# Side-chain replacements in a nanobody against an EthD domain-containing protein

The target is an EthD domain-containing protein from leotiomyceta.

Target sequence: MVFRVYLLAVKAPGISLEEFKDQWDHHHVNMLKEIAGDAYPQNHYHRYPTQAKGPADTKYDGIGYLEFKDKAAFLKLREITETPENKTRLEAHDKTFLDVDKIQMCIVDEGQ

Starting nanobody, numbered sequentially along the chain: QLQLVESGGGLVQPGGSLRLSCAASNFDFDVYDMAWVRQPHGKGLEYIATISAQSGNTWYSDSVKGRFTISRDNAKNTLYLQMNSLKPEDTAMYYCARLGLYRGSPRIDYKGQGTQVTVSS

Computed backbone of the complex, before any changes:
């Protein structure tokens, strides 16, 4: 069963939206491809909300999507990214462009 | 609705043992790192042990290292804490906690109602 993960991200304080997009689309994606190898998600993209409206206090600057053929494929990526070296690299880079206190990750079911 | 339900607390003499259990439901237990945290009366939360989702990697605070063992059974959606050589300073409310999926933030994203452990003569 296809395993789907969304990330709801807020950019780090003090950086531009342009820098946030560059870091996530290029530097982070390249680092994740290098680390993950064959475990890289089968579908992976980012979307950047514009013109958001609503009463909610939290505005997300980016939405990430990772898709895996099954839960086991997702868990394989996690095993690789959780090694001490890889975790340190990813955490250090994430802090340069993400507000790590406001990011949400959710596993989703399929809907219409 | 996501649930974490702790059990196994009680009154025990110094030097005794208890085994806490935490039944998880309505989420993918086997993808989340988990923790036990405790709160002595009138004090803040203390992380005491964590366990990775799949690899059995564990961490223990210095206050419990060597005495407590965290474990999990992903087939039963259950987290455990074996507590040996209990001391009066271990008296606290003990909570099962789910850690967020995001790497780089060891934040509790959900905490159960807790089970009381009292170590007293």
């Amino acid at each position: 069963m296809v395993f789907r993960v969304y990330l709801l991200a807020v950019k780090a304080p003090g950086i531009s939206l342009e820098e946030f997009k560059d870091q996530w689309d290029h530097h982070h994606v390249n680092m994740l491809k290098e680390i993950a190898g064959d475990a890289y998600p089968q579908n992976h993209y980012h979307r950047y909300p514009t013109q958001a409206k609503g009463p909610a206090d939290t505005k997300y600057d980016g939405i990430g999507y990772l898709e895996f053929k099954d839960k086991a494929a997702f868990l394989k990526l996690r095993e690789i990214t959780e090694t001490p070296e890889n975790k340190t690299r990813l955490e250090a880079h994430d802090k340069t462009f993400l507000d790590v206190d406001k990011i949400q990750m959710c596993i989703v079911d399929e809907g219409q | 609705q996501l649930q974490l339900v702790e059990s196994g607390g009680g009154l025990v003499q110094p030097g005794g043992s208890l085994r806490l259990s935490c039944a998880a439901s309505n989420f993918d237990f086997d993808v989340y790192d988990m923790a036990w945290v405790r709160q002595p009366h009138g004090k803040g939360l203390e992380y005491i042990a964590t366990i990775s989702a799949q690899s059995g990697n564990t961490w223990y605070s210095d206050s419990v290292k060597g005495r407590f063992t965290i474990s999990r059974d992903n087939a039963k959606n259950t987290l455990y804490l074996q507590m040996n050589s209990l001391k009066p300073e271990d008296t606290a409310m003990y909570y099962c906690a789910r850690l967020g999926l995001y790497r780089g933030s060891p934040r509790i994203d959900y905490k159960g109602q807790g089970t009381q452990v009292t170590v007293s003569s």

Every structure described here, like every gain, loss or tie, is a computational estimate and not a measurement.

1. The starting design serves as the reference until a variant improves on it. The first round changes binder aspartate 28 to leucine and tyrosine 102 to leucine. Asp28 forms a salt bridge with target Lys71, while Tyr102 hydrogen-bonds to target Asp94 and lies against Asp94, Val100, Ile103 and Met105. The variant is predicted to bind far worse and cannot be placed reliably on the target. Leucine can make neither polar interaction, so either replacement could be responsible.

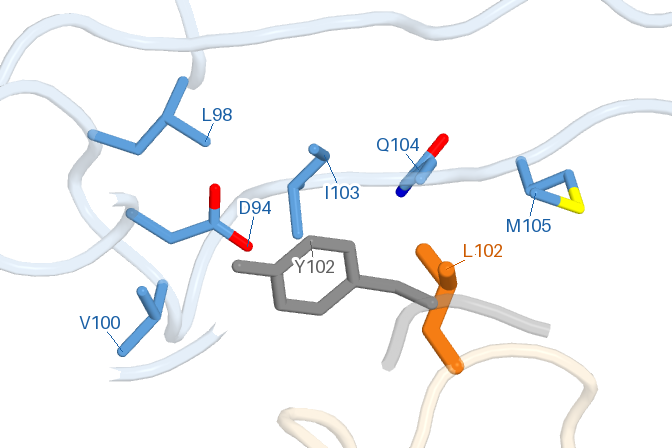
Binder tyrosine 102 to leucine near target Asp94, Val100, Ile103 and Met105, with the old side chain gray, the new one orange and target residues blue. These views use one predicted model apiece and draw its polar contacts as dashes; a bond that most other predictions lack is treated as absent in the text.

2. The binder's tyrosine 102 is changed to arginine, this time as the only replacement, at the contact with target Asp94 and its hydrophobic neighbours. The design comes out far behind in the prediction, with an uncertain binding position. Although arginine could in principle pair with Asp94, its charge probably suits the surrounding nonpolar surface poorly.

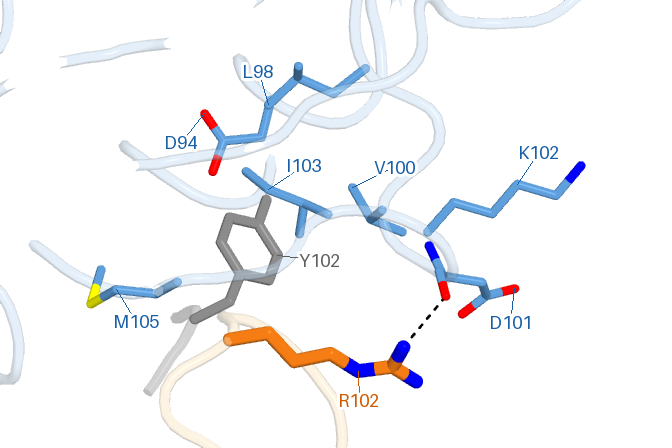
Binder tyrosine 102 to arginine, with target Asp94, Val100, Ile103 and Met105.

3. This round changes binder aspartate 33 to asparagine and glycine 104 to threonine. Asp33 pairs with target Arg78 but sits near the like-charged Glu82, and Gly104 grazes target Glu91. Predicted binding is essentially unchanged, and the reference stays. Asn33 hydrogen-bonds to target Glu82, and Thr104 meets target Glu91, Asp94 and Val100. These gains may be offset by losing the salt bridge and the contact between binder Tyr102 and target Val100.

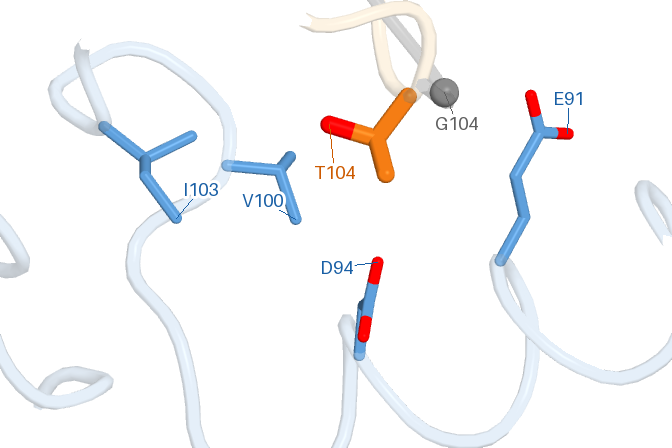
Binder glycine 104 to threonine, with target Glu91, Asp94, Val100 and Ile103.

4. Two binder residues that form salt bridges with target Lys71 change together: aspartate 28 to glutamate and aspartate 30 to glycine. The variant is predicted to bind worse. No dependable complex emerges, but glycine removes one charge and glutamate shifts the other, which may weaken the hold on the lysine.

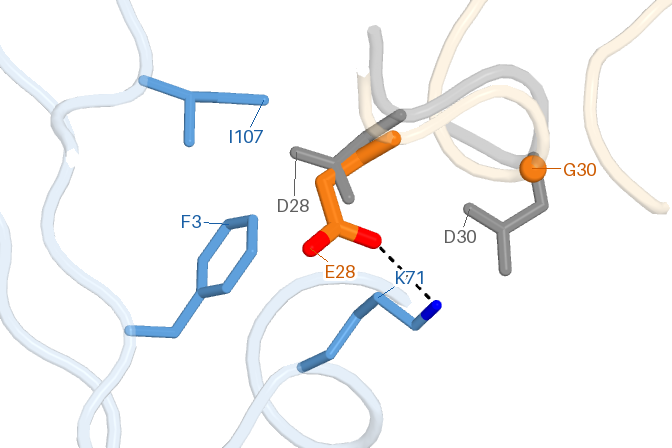
Binder aspartate 28 to glutamate and aspartate 30 to glycine, with target Phe3, Lys71 and Ile107.

5. The binder replacements are aspartate 30 to phenylalanine and valine 31 to isoleucine. Asp30 pairs with target Lys71, while Val31 nestles against target Lys71, Phe74 and Leu75 and makes a backbone hydrogen bond to Arg78. The prediction puts this design far behind and leaves its placement unresolved. Lost charge at position 30 and crowding at position 31 are both plausible causes.

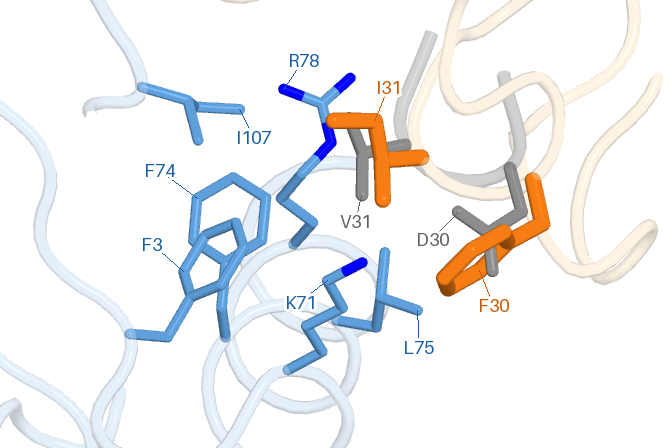
Binder aspartate 30 to phenylalanine and valine 31 to isoleucine, with target Lys71, Phe74, Leu75 and Arg78.

6. Binder leucine 101, which rests against target Met105 and Ile107, is changed to proline. Predicted binding is worse, and the model gives no trustworthy arrangement of the two chains. Proline has less reach and restricts the backbone, so it may both shrink the hydrophobic contact and distort the loop carrying binder Tyr102.

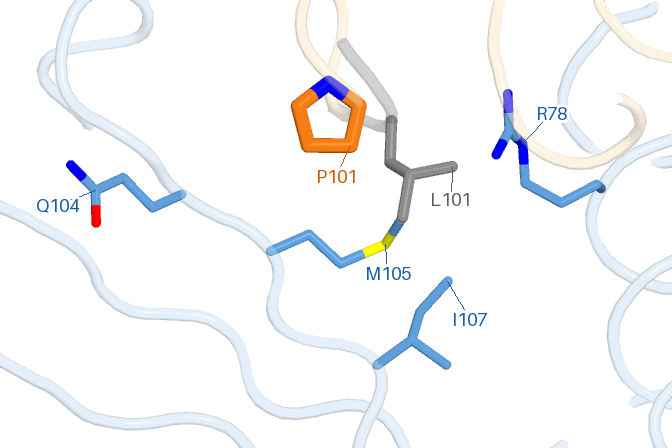
Binder leucine 101 to proline, with target Arg78, Gln104, Met105 and Ile107.

7. This round changes binder aspartate 30 to proline and tyrosine 32 to glutamate. The original residues contact target Lys71 and Ile107, respectively. The variant comes out far behind in the prediction, without a reliable binding geometry. A lost salt bridge, a constrained backbone and a new charge beside a hydrophobic residue could each contribute.

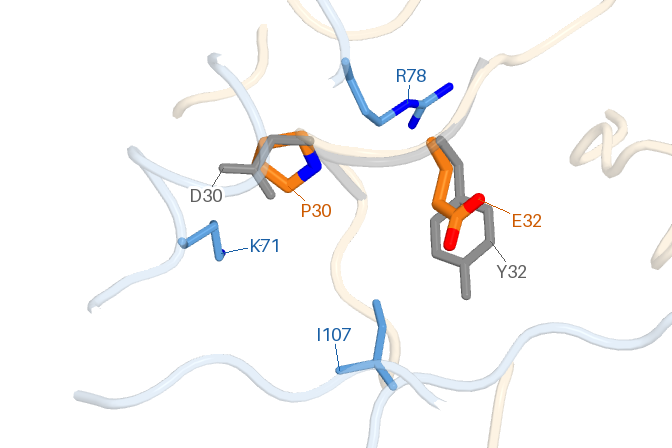
Binder aspartate 30 to proline and tyrosine 32 to glutamate, laid onto the reference pose beside target Lys71, Arg78 and Ile107.

8. The binder's partners for target Lys71 and Asp94 change, respectively, from aspartate 28 to tyrosine and from tyrosine 102 to aspartate. The design is predicted to bind worse. Tyr28 spreads across target Phe3, Lys71, Ile107 and Glu110 and hydrogen-bonds to the backbone of Asp109, whereas Asp102 touches only target Ile103. The losses at position 102 probably outweigh anything gained at position 28.

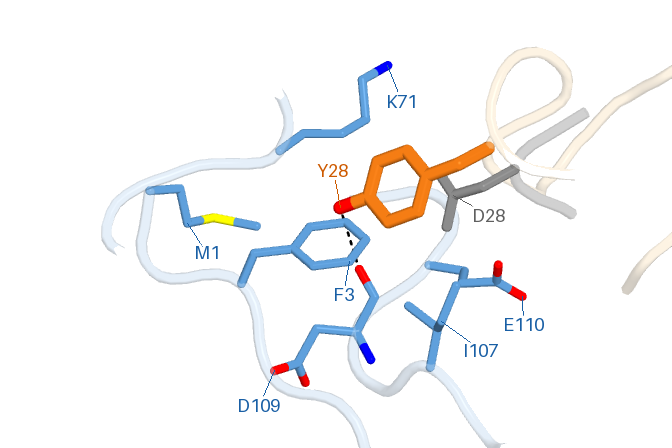
Binder aspartate 28 to tyrosine, with target Phe3, Lys71, Ile107, Asp109 and Glu110.

9. Next come binder aspartate 28 to methionine and valine 31 to phenylalanine. Both original residues contact target Lys71, and the valine also meets Phe74 and Leu75. In the prediction the pair falls far behind, with no well-defined complex. The ring may be too large for the valine's site, though the missing salt bridge could also matter.

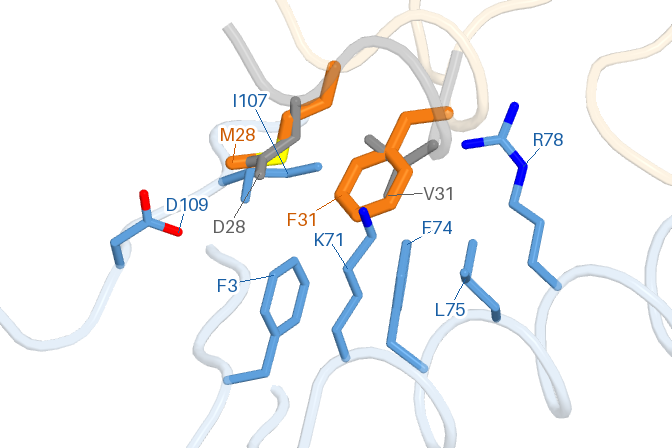
Binder aspartate 28 to methionine and valine 31 to phenylalanine, with target Phe3, Lys71, Phe74 and Leu75.

10. A single replacement, binder leucine 101 to tyrosine, alters the contact with target Met105 and Ile107. The variant is predicted to bind far worse, and its position on the target is uncertain. Together with the proline result, this suggests that the site suits a flexible aliphatic side chain of about leucine's size.

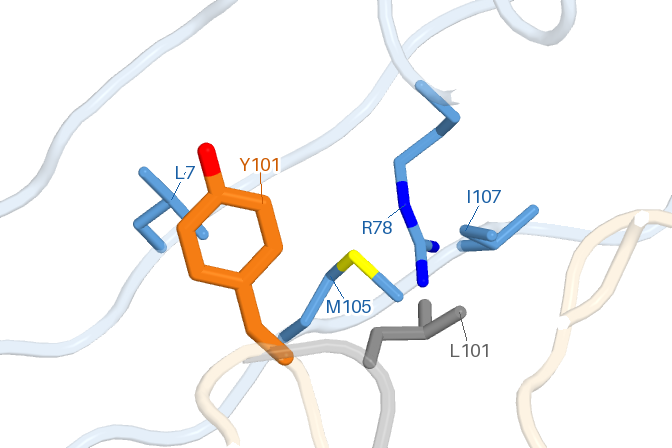
Binder leucine 101 to tyrosine, with target Leu7, Arg78, Met105 and Ile107.

11. This round changes binder tyrosine 32 to aspartate and serine 52 to threonine. Tyr32 leans on target Ile107, while Ser52 has no consistent partner. The design comes out about level in the prediction and is not kept. Asp32 makes no lasting contact, but Thr52 reaches target Glu82 and binder Asp33 gains a salt bridge with target Lys87. Gains and losses across the interface appear to cancel.

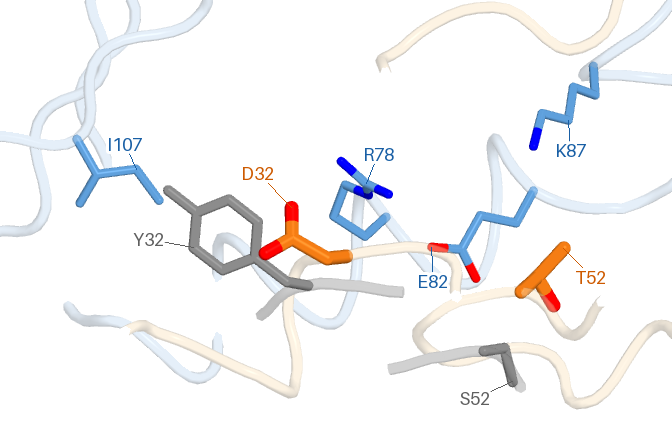
Binder tyrosine 32 to aspartate and serine 52 to threonine, with target Arg78, Glu82, Lys87 and Ile107.

12. Two binder residues without stable target contacts change: asparagine 26 to glycine and serine 52 to lysine. Predicted binding stays about the same, so the starting design remains the reference. Gly26 is still out of contact, while Lys52 forms a salt bridge with target Glu82. The cost of desolvating and ordering a long charged side chain may consume the benefit.

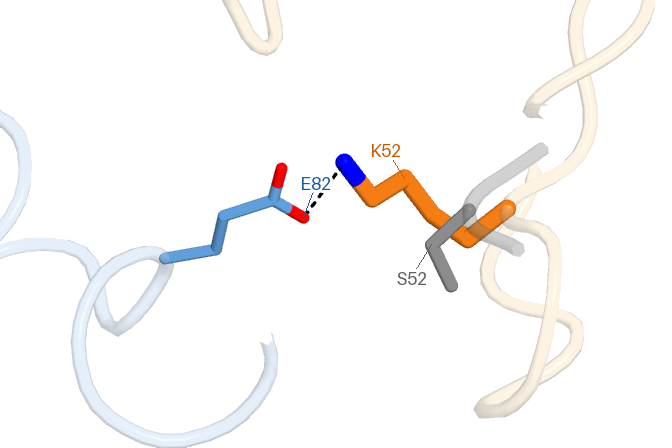
Binder serine 52 to lysine, with target Glu82.

13. The binder replacements are aspartate 30 to glutamate and glutamine 54 to valine. Asp30 pairs with target Lys71, and Gln54 touches target Leu75. The variant comes out ahead in the prediction and becomes the reference. Glu30 keeps the salt bridge and also lies along the lysine, while Val54 contacts Leu75, Arg78 and Glu79 on the target helix. Closer packing at either site could explain the gain, and neither replacement is tested alone.

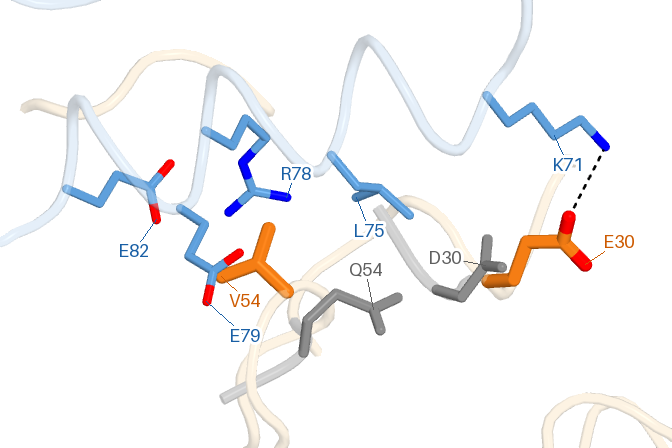
Binder aspartate 30 to glutamate and glutamine 54 to valine, with target Lys71, Leu75, Arg78 and Glu79.

14. This round changes binder glutamate 30 to tryptophan and tyrosine 32 to tryptophan, at the contacts with target Lys71 and Ile107. Binding is predicted to be far worse. Trp30 touches target Lys71 and Leu75 without a salt bridge, Trp32 stays on target Ile107, and binder Val54 loses target Leu75. Added bulk apparently cannot substitute for the charge pair, although Trp32 may share the blame.

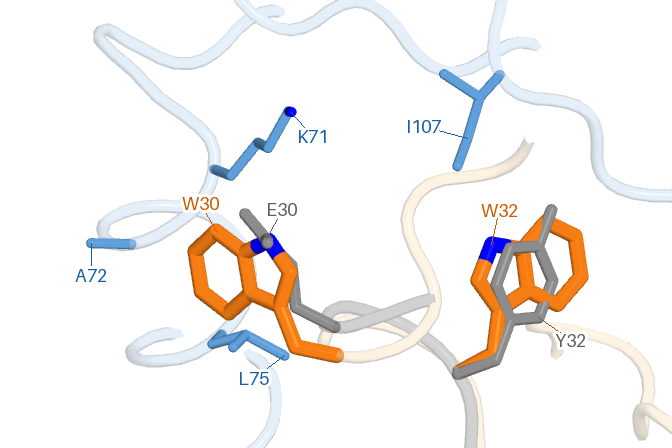
Binder glutamate 30 to tryptophan and tyrosine 32 to tryptophan, with target Lys71, Leu75 and Ile107.

15. Binder aspartate 28, which lies against target Lys71 and forms a salt bridge with it, is changed to tyrosine. The design is predicted to bind better and is carried forward as the reference. Tyr28 covers target Phe3, Lys71, Ile107 and Glu110, with a backbone hydrogen bond to Glu110, and binder Tyr32 also hydrogen-bonds to that glutamate. The broader contact probably repays the lost charge, since binder Glu30 still pairs with the lysine. This also points to Asp102 as the liability in round 8.

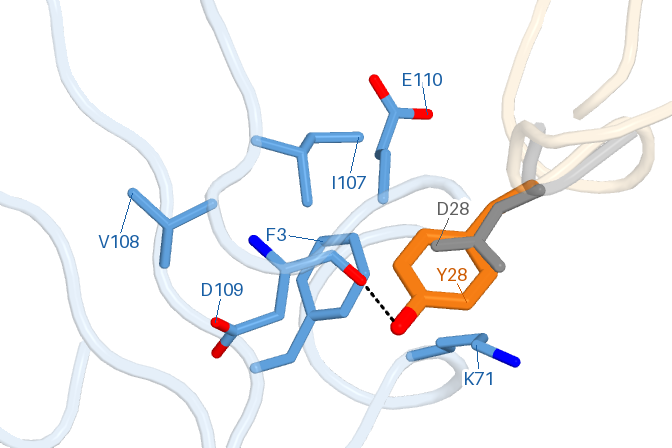
Binder aspartate 28 to tyrosine, with target Phe3, Lys71, Ile107 and Glu110.

16. Here the binder changes are arginine 98 to threonine and tyrosine 102 to leucine. Arg98 only brushes target Glu110, whereas Tyr102 hydrogen-bonds to target Asp94 and contacts Val100, Ile103 and Met105. The prediction places the variant far behind. Thr98 has no regular partner, Leu102 retains only Ile103 and Met105, and binder Tyr28 and Tyr32 lose their hydrogen bonds to target Glu110. Losing the tyrosine is a likely cause, given round 2, but Thr98 may contribute.

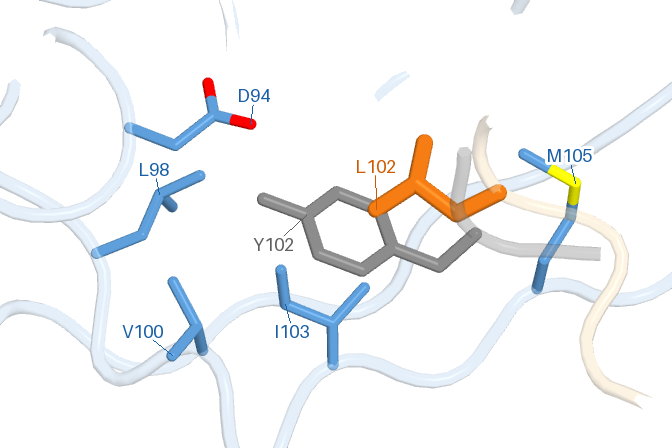
Binder tyrosine 102 to leucine, with target Asp94, Val100, Ile103 and Met105.

17. This round changes binder asparagine 26 to glycine and valine 31 to alanine. Asn26 skims target Glu110 and Gly111, and Val31 sits among target Phe3, Lys71, Phe74 and Leu75. The variant is predicted to bind far worse. Gly26 is out of contact, and Ala31 keeps only the backbone hydrogen bond to target Arg78. An underfilled hydrophobic site is the likelier explanation, since Gly26 is tolerated in the different setting of round 12.

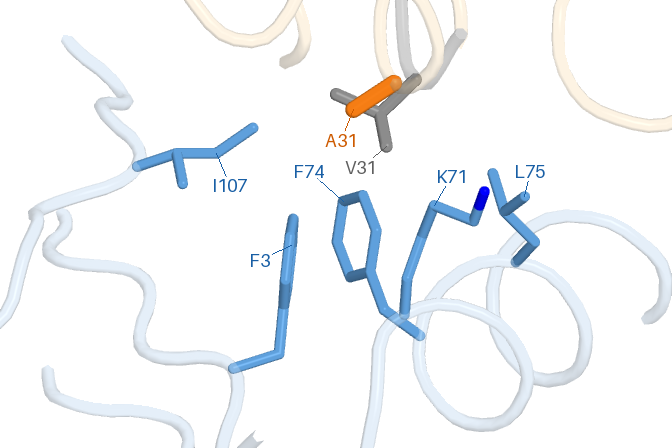
Binder valine 31 to alanine, with target Phe3, Lys71, Phe74 and Leu75.

18. Binder glycine 100, which has no persistent target contact, is changed to glutamine. The prediction is roughly a tie, and the reference is retained. Gln100 just reaches target Ile103, while binder Val31 loses contact with target Phe3. The added side chain seems to engage too little surface to matter.

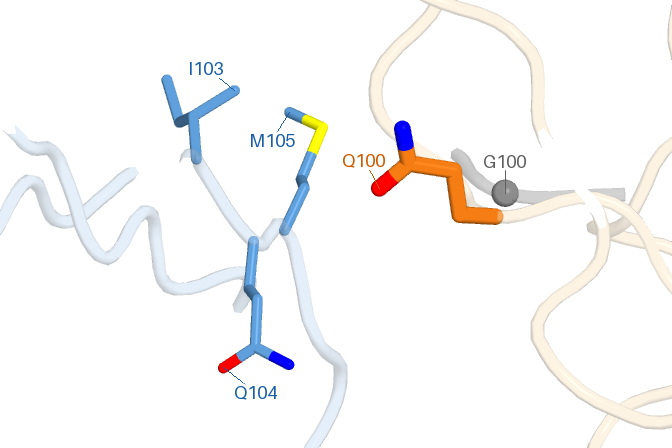
Binder glycine 100 to glutamine, with target Ile103, Gln104 and Met105.

19. The binder replacements are phenylalanine 27 to tyrosine and glycine 100 to glutamine. Phe27 rests on target Glu110, and Gly100 lacks a regular partner. The pair comes out ahead in the prediction and becomes the reference. Tyr27 contacts target Met1 and Lys71, with a backbone hydrogen bond to the lysine. Gln100 lies against target Gln104 and hydrogen-bonds to the backbone of Met105, while binder Tyr102 trades target Val100 for Leu7. Because Gln100 alone is neutral, the gain appears to need Tyr27, either in itself or through a shift that lets the glutamine engage.

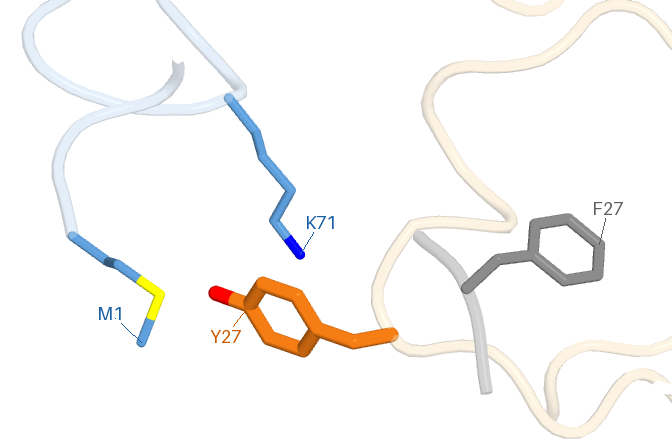
Binder phenylalanine 27 to tyrosine beside target Met1 and Lys71, with the old binder laid onto the new pose.

The design from round 19 is the best of the series and is predicted to bind far better than the start. It carries Glu30 and Val54 from round 13, Tyr28 from round 15, and Tyr27 and Gln100 from round 19.

Final sequence: QLQLVESGGGLVQPGGSLRLSCAASNYYFEVYDMAWVRQPHGKGLEYIATISAVSGNTWYSDSVKGRFTISRDNAKNTLYLQMNSLKPEDTAMYYCARLQLYRGSPRIDYKGQGTQVTVSS

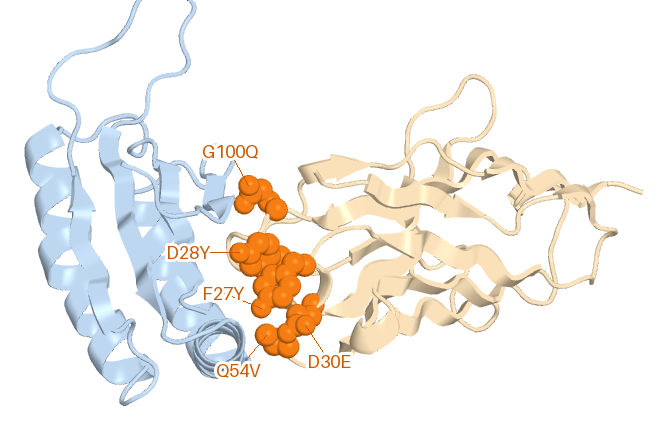
The whole final complex, with the target pale blue, the binder pale orange and side chains that differ from the start shown as orange spheres.

The predictions favor a binder that holds two neighbouring parts of this target. At the first, around target Phe3, Lys71, Phe74 and Leu75, they favor an acid at binder position 30 to pair with the lysine, a tyrosine at 28 to extend the contact to target Ile107, and a valine at 31 to fill the hydrophobic site. Every variant that removes the acid or resizes the valine falls behind, although each also carries a second replacement.

At the second part, along the target strand bearing Met105 and Ile107, the predictions favor leucine at binder position 101 and tyrosine at 102, which combines nonpolar contact with a hydrogen bond to target Asp94. Single replacements support both preferences. Around these sites, the favored design has Val54 against the target helix, Asp33 paired with target Arg78, and Tyr27 together with Gln100. Binder Arg103 and Arg107 add modelled polar contacts with target Asp94 and the backbone of Asp101 and Ile103, respectively, though neither is varied.

The predictions argue against proline or tyrosine at binder position 101, charged residues or leucine at 102, and trading the charge at 30 for bulk. They also show no net reward for the variants that add contacts at binder positions 52 and 104, so an extra contact in a model is not enough reason to expect tighter binding.